# A nanobody against an RlpA family lytic transglycosylase

The target was a septal ring lytic transglycosylase of the RlpA family, from Azospirillaceae.

Target sequence: MRTILAVFAVLFATFQPSVAQESQSGTVQQQGEASYFRGGQDGNTKTATGEGVDPNGNTAASRDLPLGTEATVTNKETGQSTDVRINDRGPSRDDRVIDLSKKAAEDIGMEKTGTAPVTVEADPAKQKDPRTREALEQLGEKR

Starting nanobody, numbered sequentially along the chain: EVQLVESGGGVVQPGGSLRLSCVASRIFSNLLLMAWYRQTPGNQRDWLATILRGGSTNYADSVKGRFTVSRDNAKNTVYLQMNSLRPEDTALYYCRDNLNQYWGQGTLVTVSS

The predicted pose of the binder on its target:
Amino acid sequence: MRTILAVFAVLFATFQPSVAQESQSGTVQQQGEASYFRGGQDGNTKTATGEGVDPNGNTAASRDLPLGTEATVTNKETGQSTDVRINDRGPSRDDRVIDLSKKAAEDIGMEKTGTAPVTVEADPAKQKDPRTREALEQLGEKR
Amino acid sequence: EVQLVESGGGVVQPGGSLRLSCVASRIFSNLLLMAWYRQTPGNQRDWLATILRGGSTNYADSVKGRFTVSRDNAKNTVYLQMNSLRPEDTALYYCRDNLNQYWGQGTLVTVSS
């Protein structure tokens, strides 16, 4: 009488696929033409934030971004970028997306052309004001 | 795709009021970043007001205090309330999704006595 015992070793390998596709709280992005404010050209002495107009500041006007937004503007022709704070409203013309200070325009190499195709990016995580951050987060949740 | 349809335009006397509506009538209308523009003949379209989905608003100086943009997200609708209307407010009024750059067809507002 021969009894053969078969031992089955069961290797339990738990490999859980880490499939966490997080919705990225994304940077808000706008594309279009930029223009810039030329110093000393108009009679407007205050911006929408109540500041004096300063062509040497790191500032810009936007129709859409909240006042106080920190944004990065990249000139698509030169590849150069600068950081601006949105402190004013406009531009009024539908063919423009942002109106830069003279300094910001110089930083991205558009002073000779007067206008340039740009990408405007606002990262909610970089905003100091929680109301600005929340507004941008809602925009960055786009599908 | 999104289709934007404006309504509420018409003829009104100076000092009067009108309320414009913009309805997204097709699939996936989040209306994240909506704006109103107007255009007179021979001119480009001028920005008037912007509203974000969360309710934040911006206005052009020319209409601040007279025009109010608002939204009803349940109806996928953005409104422009226009008060104290003047003859220079006579124009075609357009709704635009500024994020995706879609235009509506426009609604005519005429302010005349």

All structures and binding effects described here were computed, and none was measured.

## CDR1 and the target's Leu139

The first variant, with F28D, N30S and L32N, was predicted to bind better than the starting nanobody. Binder Leu32 had rested against target Lys142, whereas Asn32 lay against target Leu139 and hydrogen-bonded to its backbone. Positions 28 and 30 made no persistent contact before or after, so the new bond was a plausible, though not isolated, source of the gain. This variant became the reference, the design on which further mutations were made and against which they were judged.

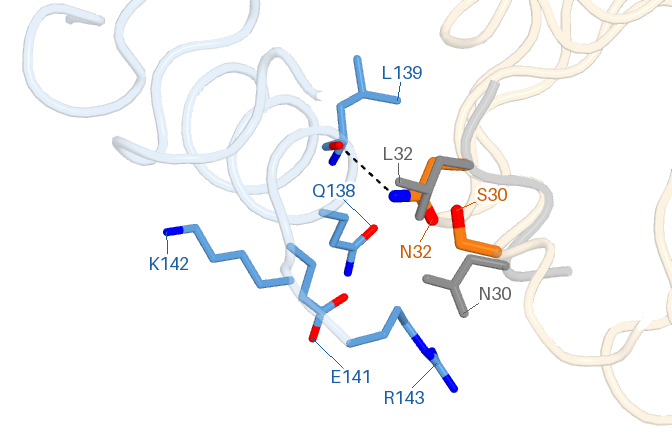
L32N and N30S near target Leu139 and Lys142, with old side chains in gray, new ones in orange and target residues in blue. The close-ups each come from a single predicted structure, whose polar contacts are dashed; a bond that most other predictions lack is treated as absent in the text.

Combining N32D, L33N and N58R made the modelled interaction far weaker, and the reference was kept. No reliable pose emerged to show why. Binder Leu33 had lain against target Asp64 and Leu139, and Asn58 had bonded to the backbone of target Arg63. The mutations may have cost hydrophobic contact, brought like charge toward Arg63, or left Asp32 unable to donate a side-chain hydrogen bond.

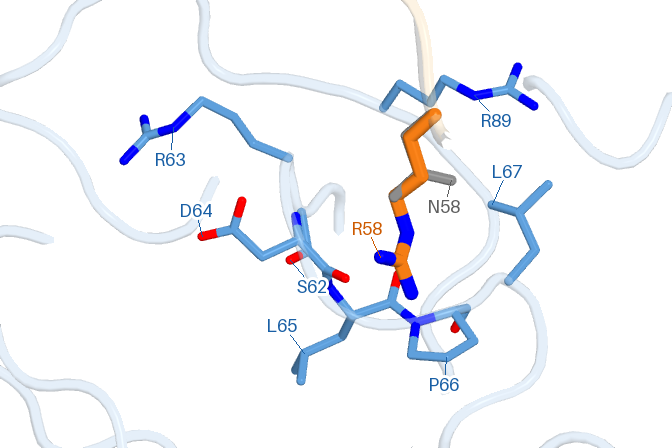
N58R overlaid on the reference pose, near target Arg63, Asp64 and Arg89.

With S30G, N32K and L99M, the nanobody ranked better, and all three were carried forward. Lys32 still lay against target Leu139 but bonded to the backbone of Glu141 instead. Lysine suits such a site, since its long aliphatic stem can cover a leucine while its amine reaches a carbonyl. Binder position 30 remained free and position 99 peripheral, while framework Asp46 gained a hydrogen bond to target Ser92. The credit could not be divided among the mutations.

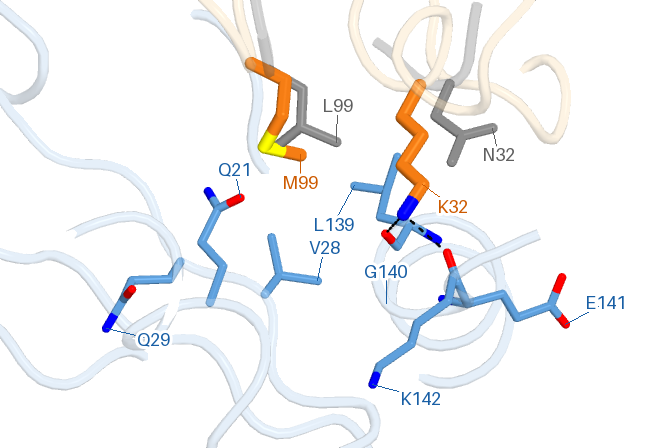
N32K and L99M, with target Val28, Gln29, Leu139 and Glu141.

## Around the target's Arg63 and Asp64

L52M, N58K and N98R together were predicted to destabilize the complex greatly and were discarded. The variant had no dependable pose. In the reference, binder Leu52 sat against target Pro66 and Leu139, Asn58 bonded to Arg89 and the backbone of Arg63 and Asp64, and Asn98 bonded to Asp64. Long cationic replacements for the asparagines probably fitted poorly beside the target's arginines, even with an aspartate available as a partner.

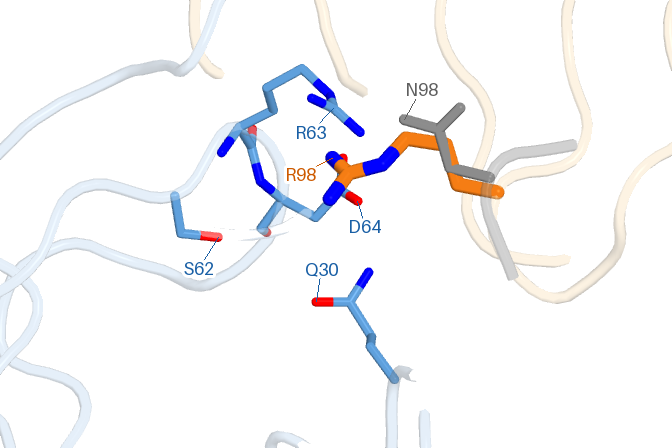
N98R overlaid on the reference pose, beside target Arg63 and Asp64.

The variant carrying T50V, R53N and M99G was far inferior by the score, so the reference stood. Its pose was too uncertain to interpret. Binder Arg53 and Met99 had only grazed the target, but Thr50 had hydrogen-bonded to target Asp64 and the backbone of Arg63. Valine has nearly the shape of threonine without the hydroxyl, which made T50V the leading suspect.

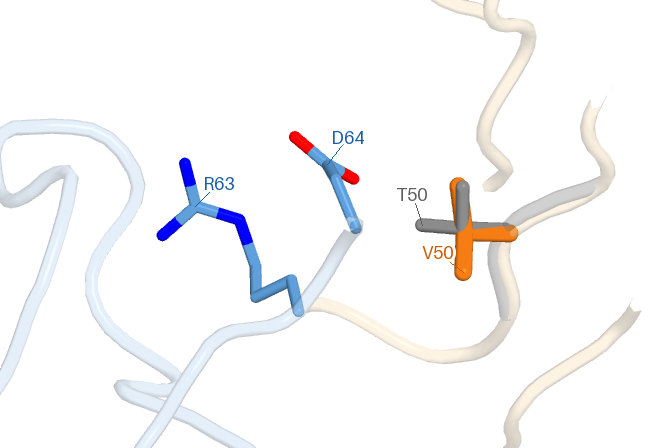
T50V overlaid on the reference pose, next to target Arg63 and Asp64.

## The rim and binder position 33

The modelled interaction grew stronger with G30S, S56I and M99L, which gave the next reference. Two of these restored earlier residues, Ser30 and Leu99. Ser30 made no lasting contact, while Leu99 brushed target Leu139 as well as Val28 and Gln29. Ile56 lightly touched target Pro66 and Ala135, where serine had reached only Ala135. Extra hydrophobic cover at the rim may have helped, but such faint contacts did not clearly explain the gain.

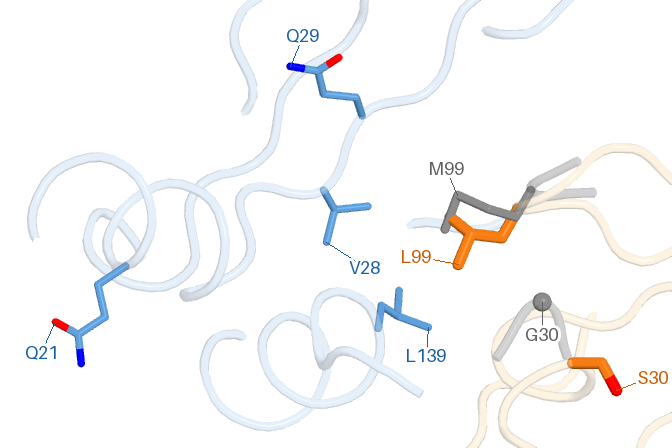
M99L and G30S, with target Val28, Gln29 and Leu139.

L33I alone was predicted to improve binding and was adopted. Isoleucine lay against the same target residues as leucine, Asp64 and Leu139. Elsewhere, binder Asn58 lost its packing against target Arg89, and binder Lys64 came near that like charge, neither an obvious benefit. The contacts left the result unexplained, although the β-branched side chain may have fitted the space better.

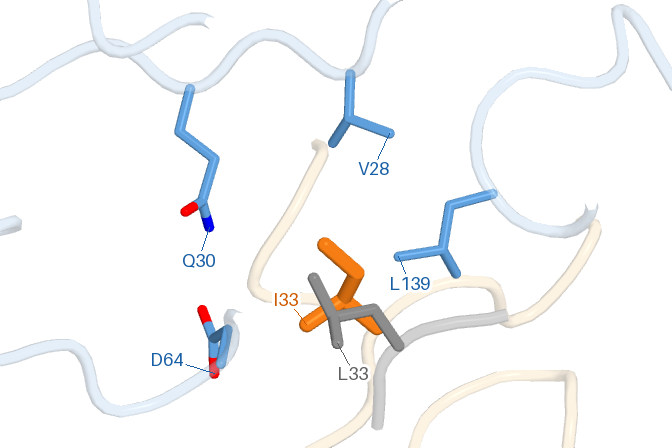
L33I, with target Asp64 and Leu139.

## The target's C-terminal segment and the adjoining surface

Introducing S30W, R53Y and I56W gave a variant that ranked worse and was dropped. The tryptophans did add contact, Trp30 with target Glu141 and Arg143, and Trp56 with Asp64, Leu65 and Pro66. However, binder Arg53 had by now formed a salt bridge with target Glu141 and a hydrogen bond to the backbone of Arg143, and tyrosine kept neither. The bonds from binder Lys32 to the Glu141 backbone and from Gly54 to target Gln138 also disappeared. Aromatic bulk apparently did not make up for these polar interactions.

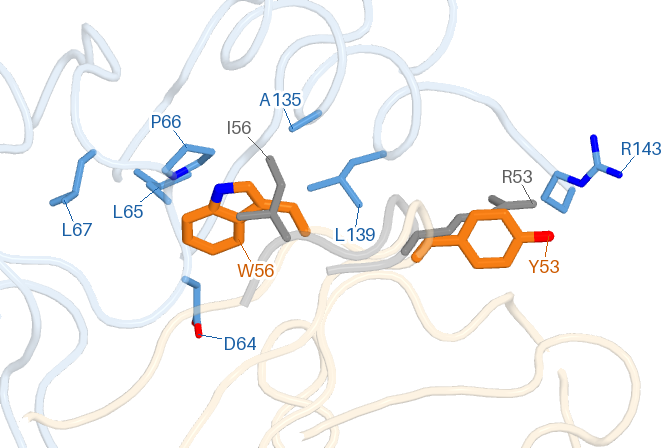
I56W and R53Y, with target Asp64, Leu65, Pro66 and Arg143.

K32D, I33V and N98Q were predicted to bind far worse as a set, and none was kept. No credible pose was obtained. Binder Lys32 had bonded to the backbone of target Leu139 and Glu141, and aspartate would offer those carbonyls no side-chain donor while adding negative charge near Glu141. Valine would shorten the contact with target Leu139, and glutamine might overshoot the bond Asn98 had made to target Asp64. Any of these could have contributed.

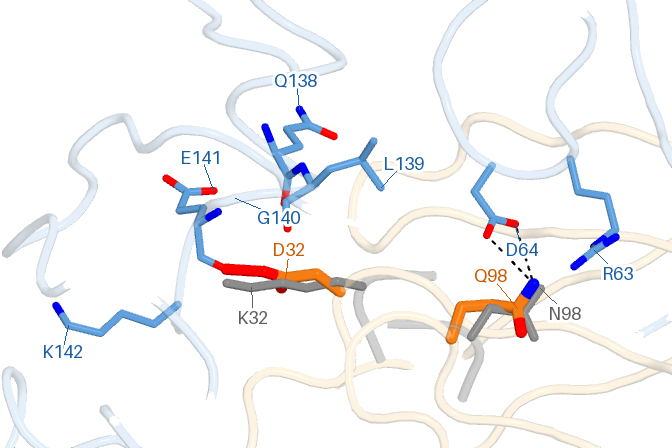
K32D and N98Q, with target Asp64, Leu139 and Glu141.

For R53N, G54R and Y59W, the modelled interaction became much weaker, leaving the reference unchanged. Asn53 exchanged the arginine's links to target Glu141 and Arg143 for a bond to the Gln138 backbone. Arg54 lay against Gln138 and bonded to it, as the glycine backbone had done before. Binder position 59 still only skimmed target Arg89, and Asp46 lost its bond to target Ser92. Besides the missing salt bridge, replacing glycine may have strained the CDR2 turn.

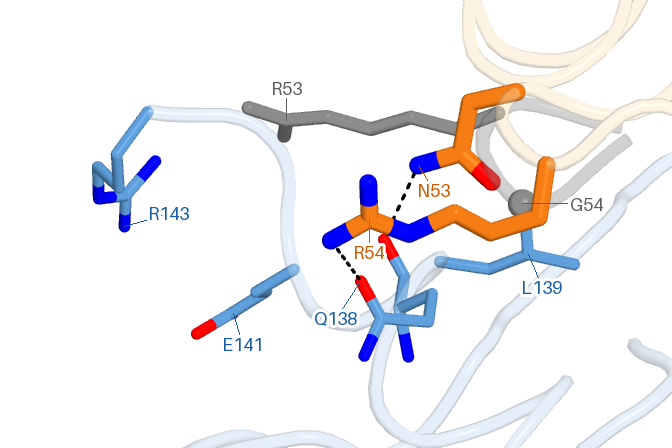
R53N and G54R, with target Gln138, Glu141 and Arg143.

A variant with D28I, I33L and Q101N proved inferior by the score and was set aside. Binder position 28 stayed clear of the target, and Leu33 kept the same partners as isoleucine, although it undid an earlier gain. Asn101, a methylene shorter than glutamine, lost the bond to the backbone of target Gln31. A new bond from binder Arg96 to the backbone of target Asp94 evidently did not compensate.

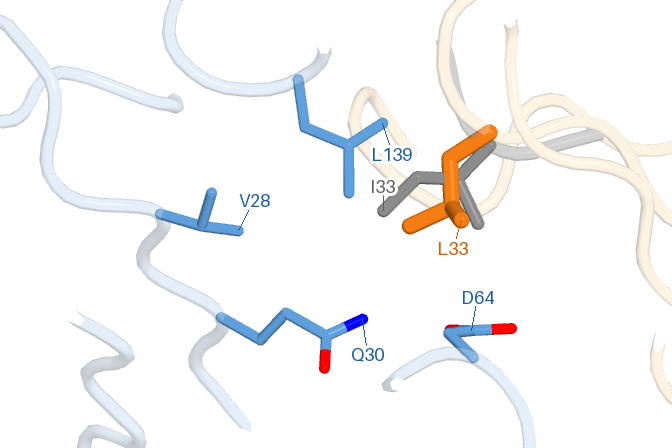
I33L, with target Asp64 and Leu139.

On its own, L52F was predicted to destabilize the complex severely and was rejected. Binder Leu52 had nestled against target Pro66 and Leu139, while the phenylalanine variant gave no trustworthy pose. Both side chains are hydrophobic, so size and shape were the likely issue, with too little room for a rigid ring.

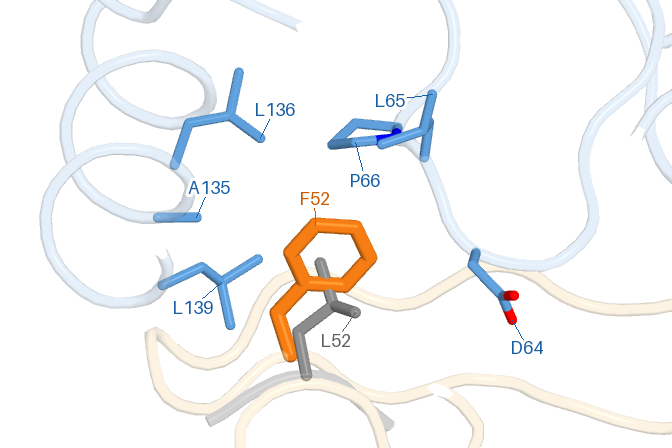
L52F overlaid on the reference pose, near target Pro66, Ala135 and Leu139.

The combination of S30N, R53Y and Y59E ranked worse and was not retained. Tyr53 merely grazed target Leu139 and, as in the earlier tyrosine variant, binder Lys32 and Gly54 lost their bonds to target Glu141 and Gln138. Asn30 made no steady contact, and Glu59 formed no salt bridge with nearby target Arg89. The recurring losses suggested that tyrosine at position 53 unsettled its neighbours.

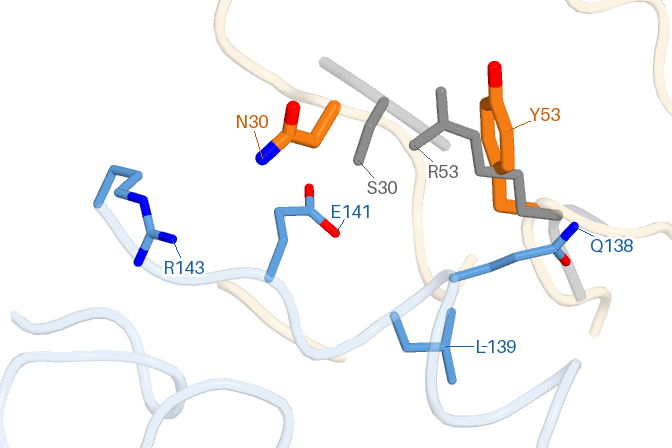
R53Y and S30N, with target Gln138, Leu139, Glu141 and Arg143.

S30T, R53N and R96K weakened the modelled interaction, and the reference again remained. Thr30 brushed target Arg143 as serine had, while Asn53 settled against target Gln138 and gave up the salt bridge. Lys96 avoided the arginine's close approach to target Arg63, but binder Arg45 lost its packing on target Asp94, and Gln101 its bond to target Gln31. The penalty was milder than when R53N accompanied G54R and Y59W, hinting that those mutations had carried a cost of their own.

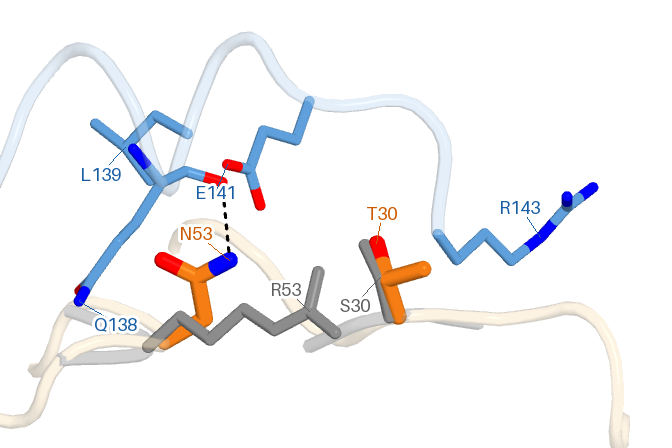
R53N and S30T, with target Gln138, Glu141 and Arg143.

The single mutation R53T was predicted to bind worse and was not adopted. Threonine only skimmed target Gln138 and Leu139, losing the salt bridge to Glu141 and the bond to the Arg143 backbone. This isolated the value of binder Arg53, whose reach and charge seemed to outweigh any repulsion from Arg143.

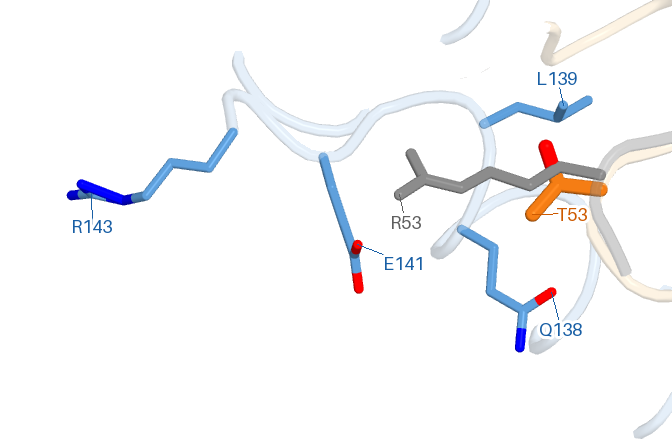
R53T, with target Gln138, Leu139, Glu141 and Arg143.

## The whole interface

The best design was the reference established by L33I, which differed from the start by F28D, N30S, L32K, L33I and S56I. It ranked far better than the starting nanobody, and its interface was predicted with confidence.

Final sequence: EVQLVESGGGVVQPGGSLRLSCVASRIDSSLKIMAWYRQTPGNQRDWLATILRGGITNYADSVKGRFTVSRDNAKNTVYLQMNSLRPEDTALYYCRDNLNQYWGQGTLVTVSS

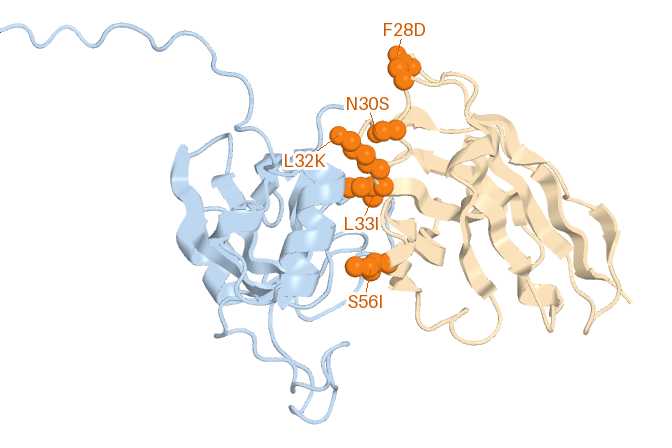
The final complex, with the target in pale blue, the binder in pale orange and side chains that differ from the start as orange spheres.

The predictions favored closely fitted aliphatic side chains around target Leu139, with isoleucine at binder position 33 and leucine at 52. Along the target's C-terminal segment, they favored long cationic donors, Lys32 for the backbone and Arg53 for Glu141, with Gly54 bonding to Gln138. Around target Arg63 and Asp64, they favored keeping the binder's compact polar Thr50, Asn58 and Asn98, and near target Gln31 its Gln101, although these were only changed alongside other mutations.

The binder's framework residues Tyr37, Gln44, Arg45, Asp46, Trp47 and Trp103 met target Arg63 and the loop from Arg89 to Asp94, but were never varied. Binder positions 28 and 30 offered little direct contact. The clearest changes to avoid, by these predictions, were phenylalanine at 52 and loss of arginine at 53. Aspartate at 32, valine at 50 and positive charge at 58 or 98 were also suspect, on the weaker evidence of combined mutations.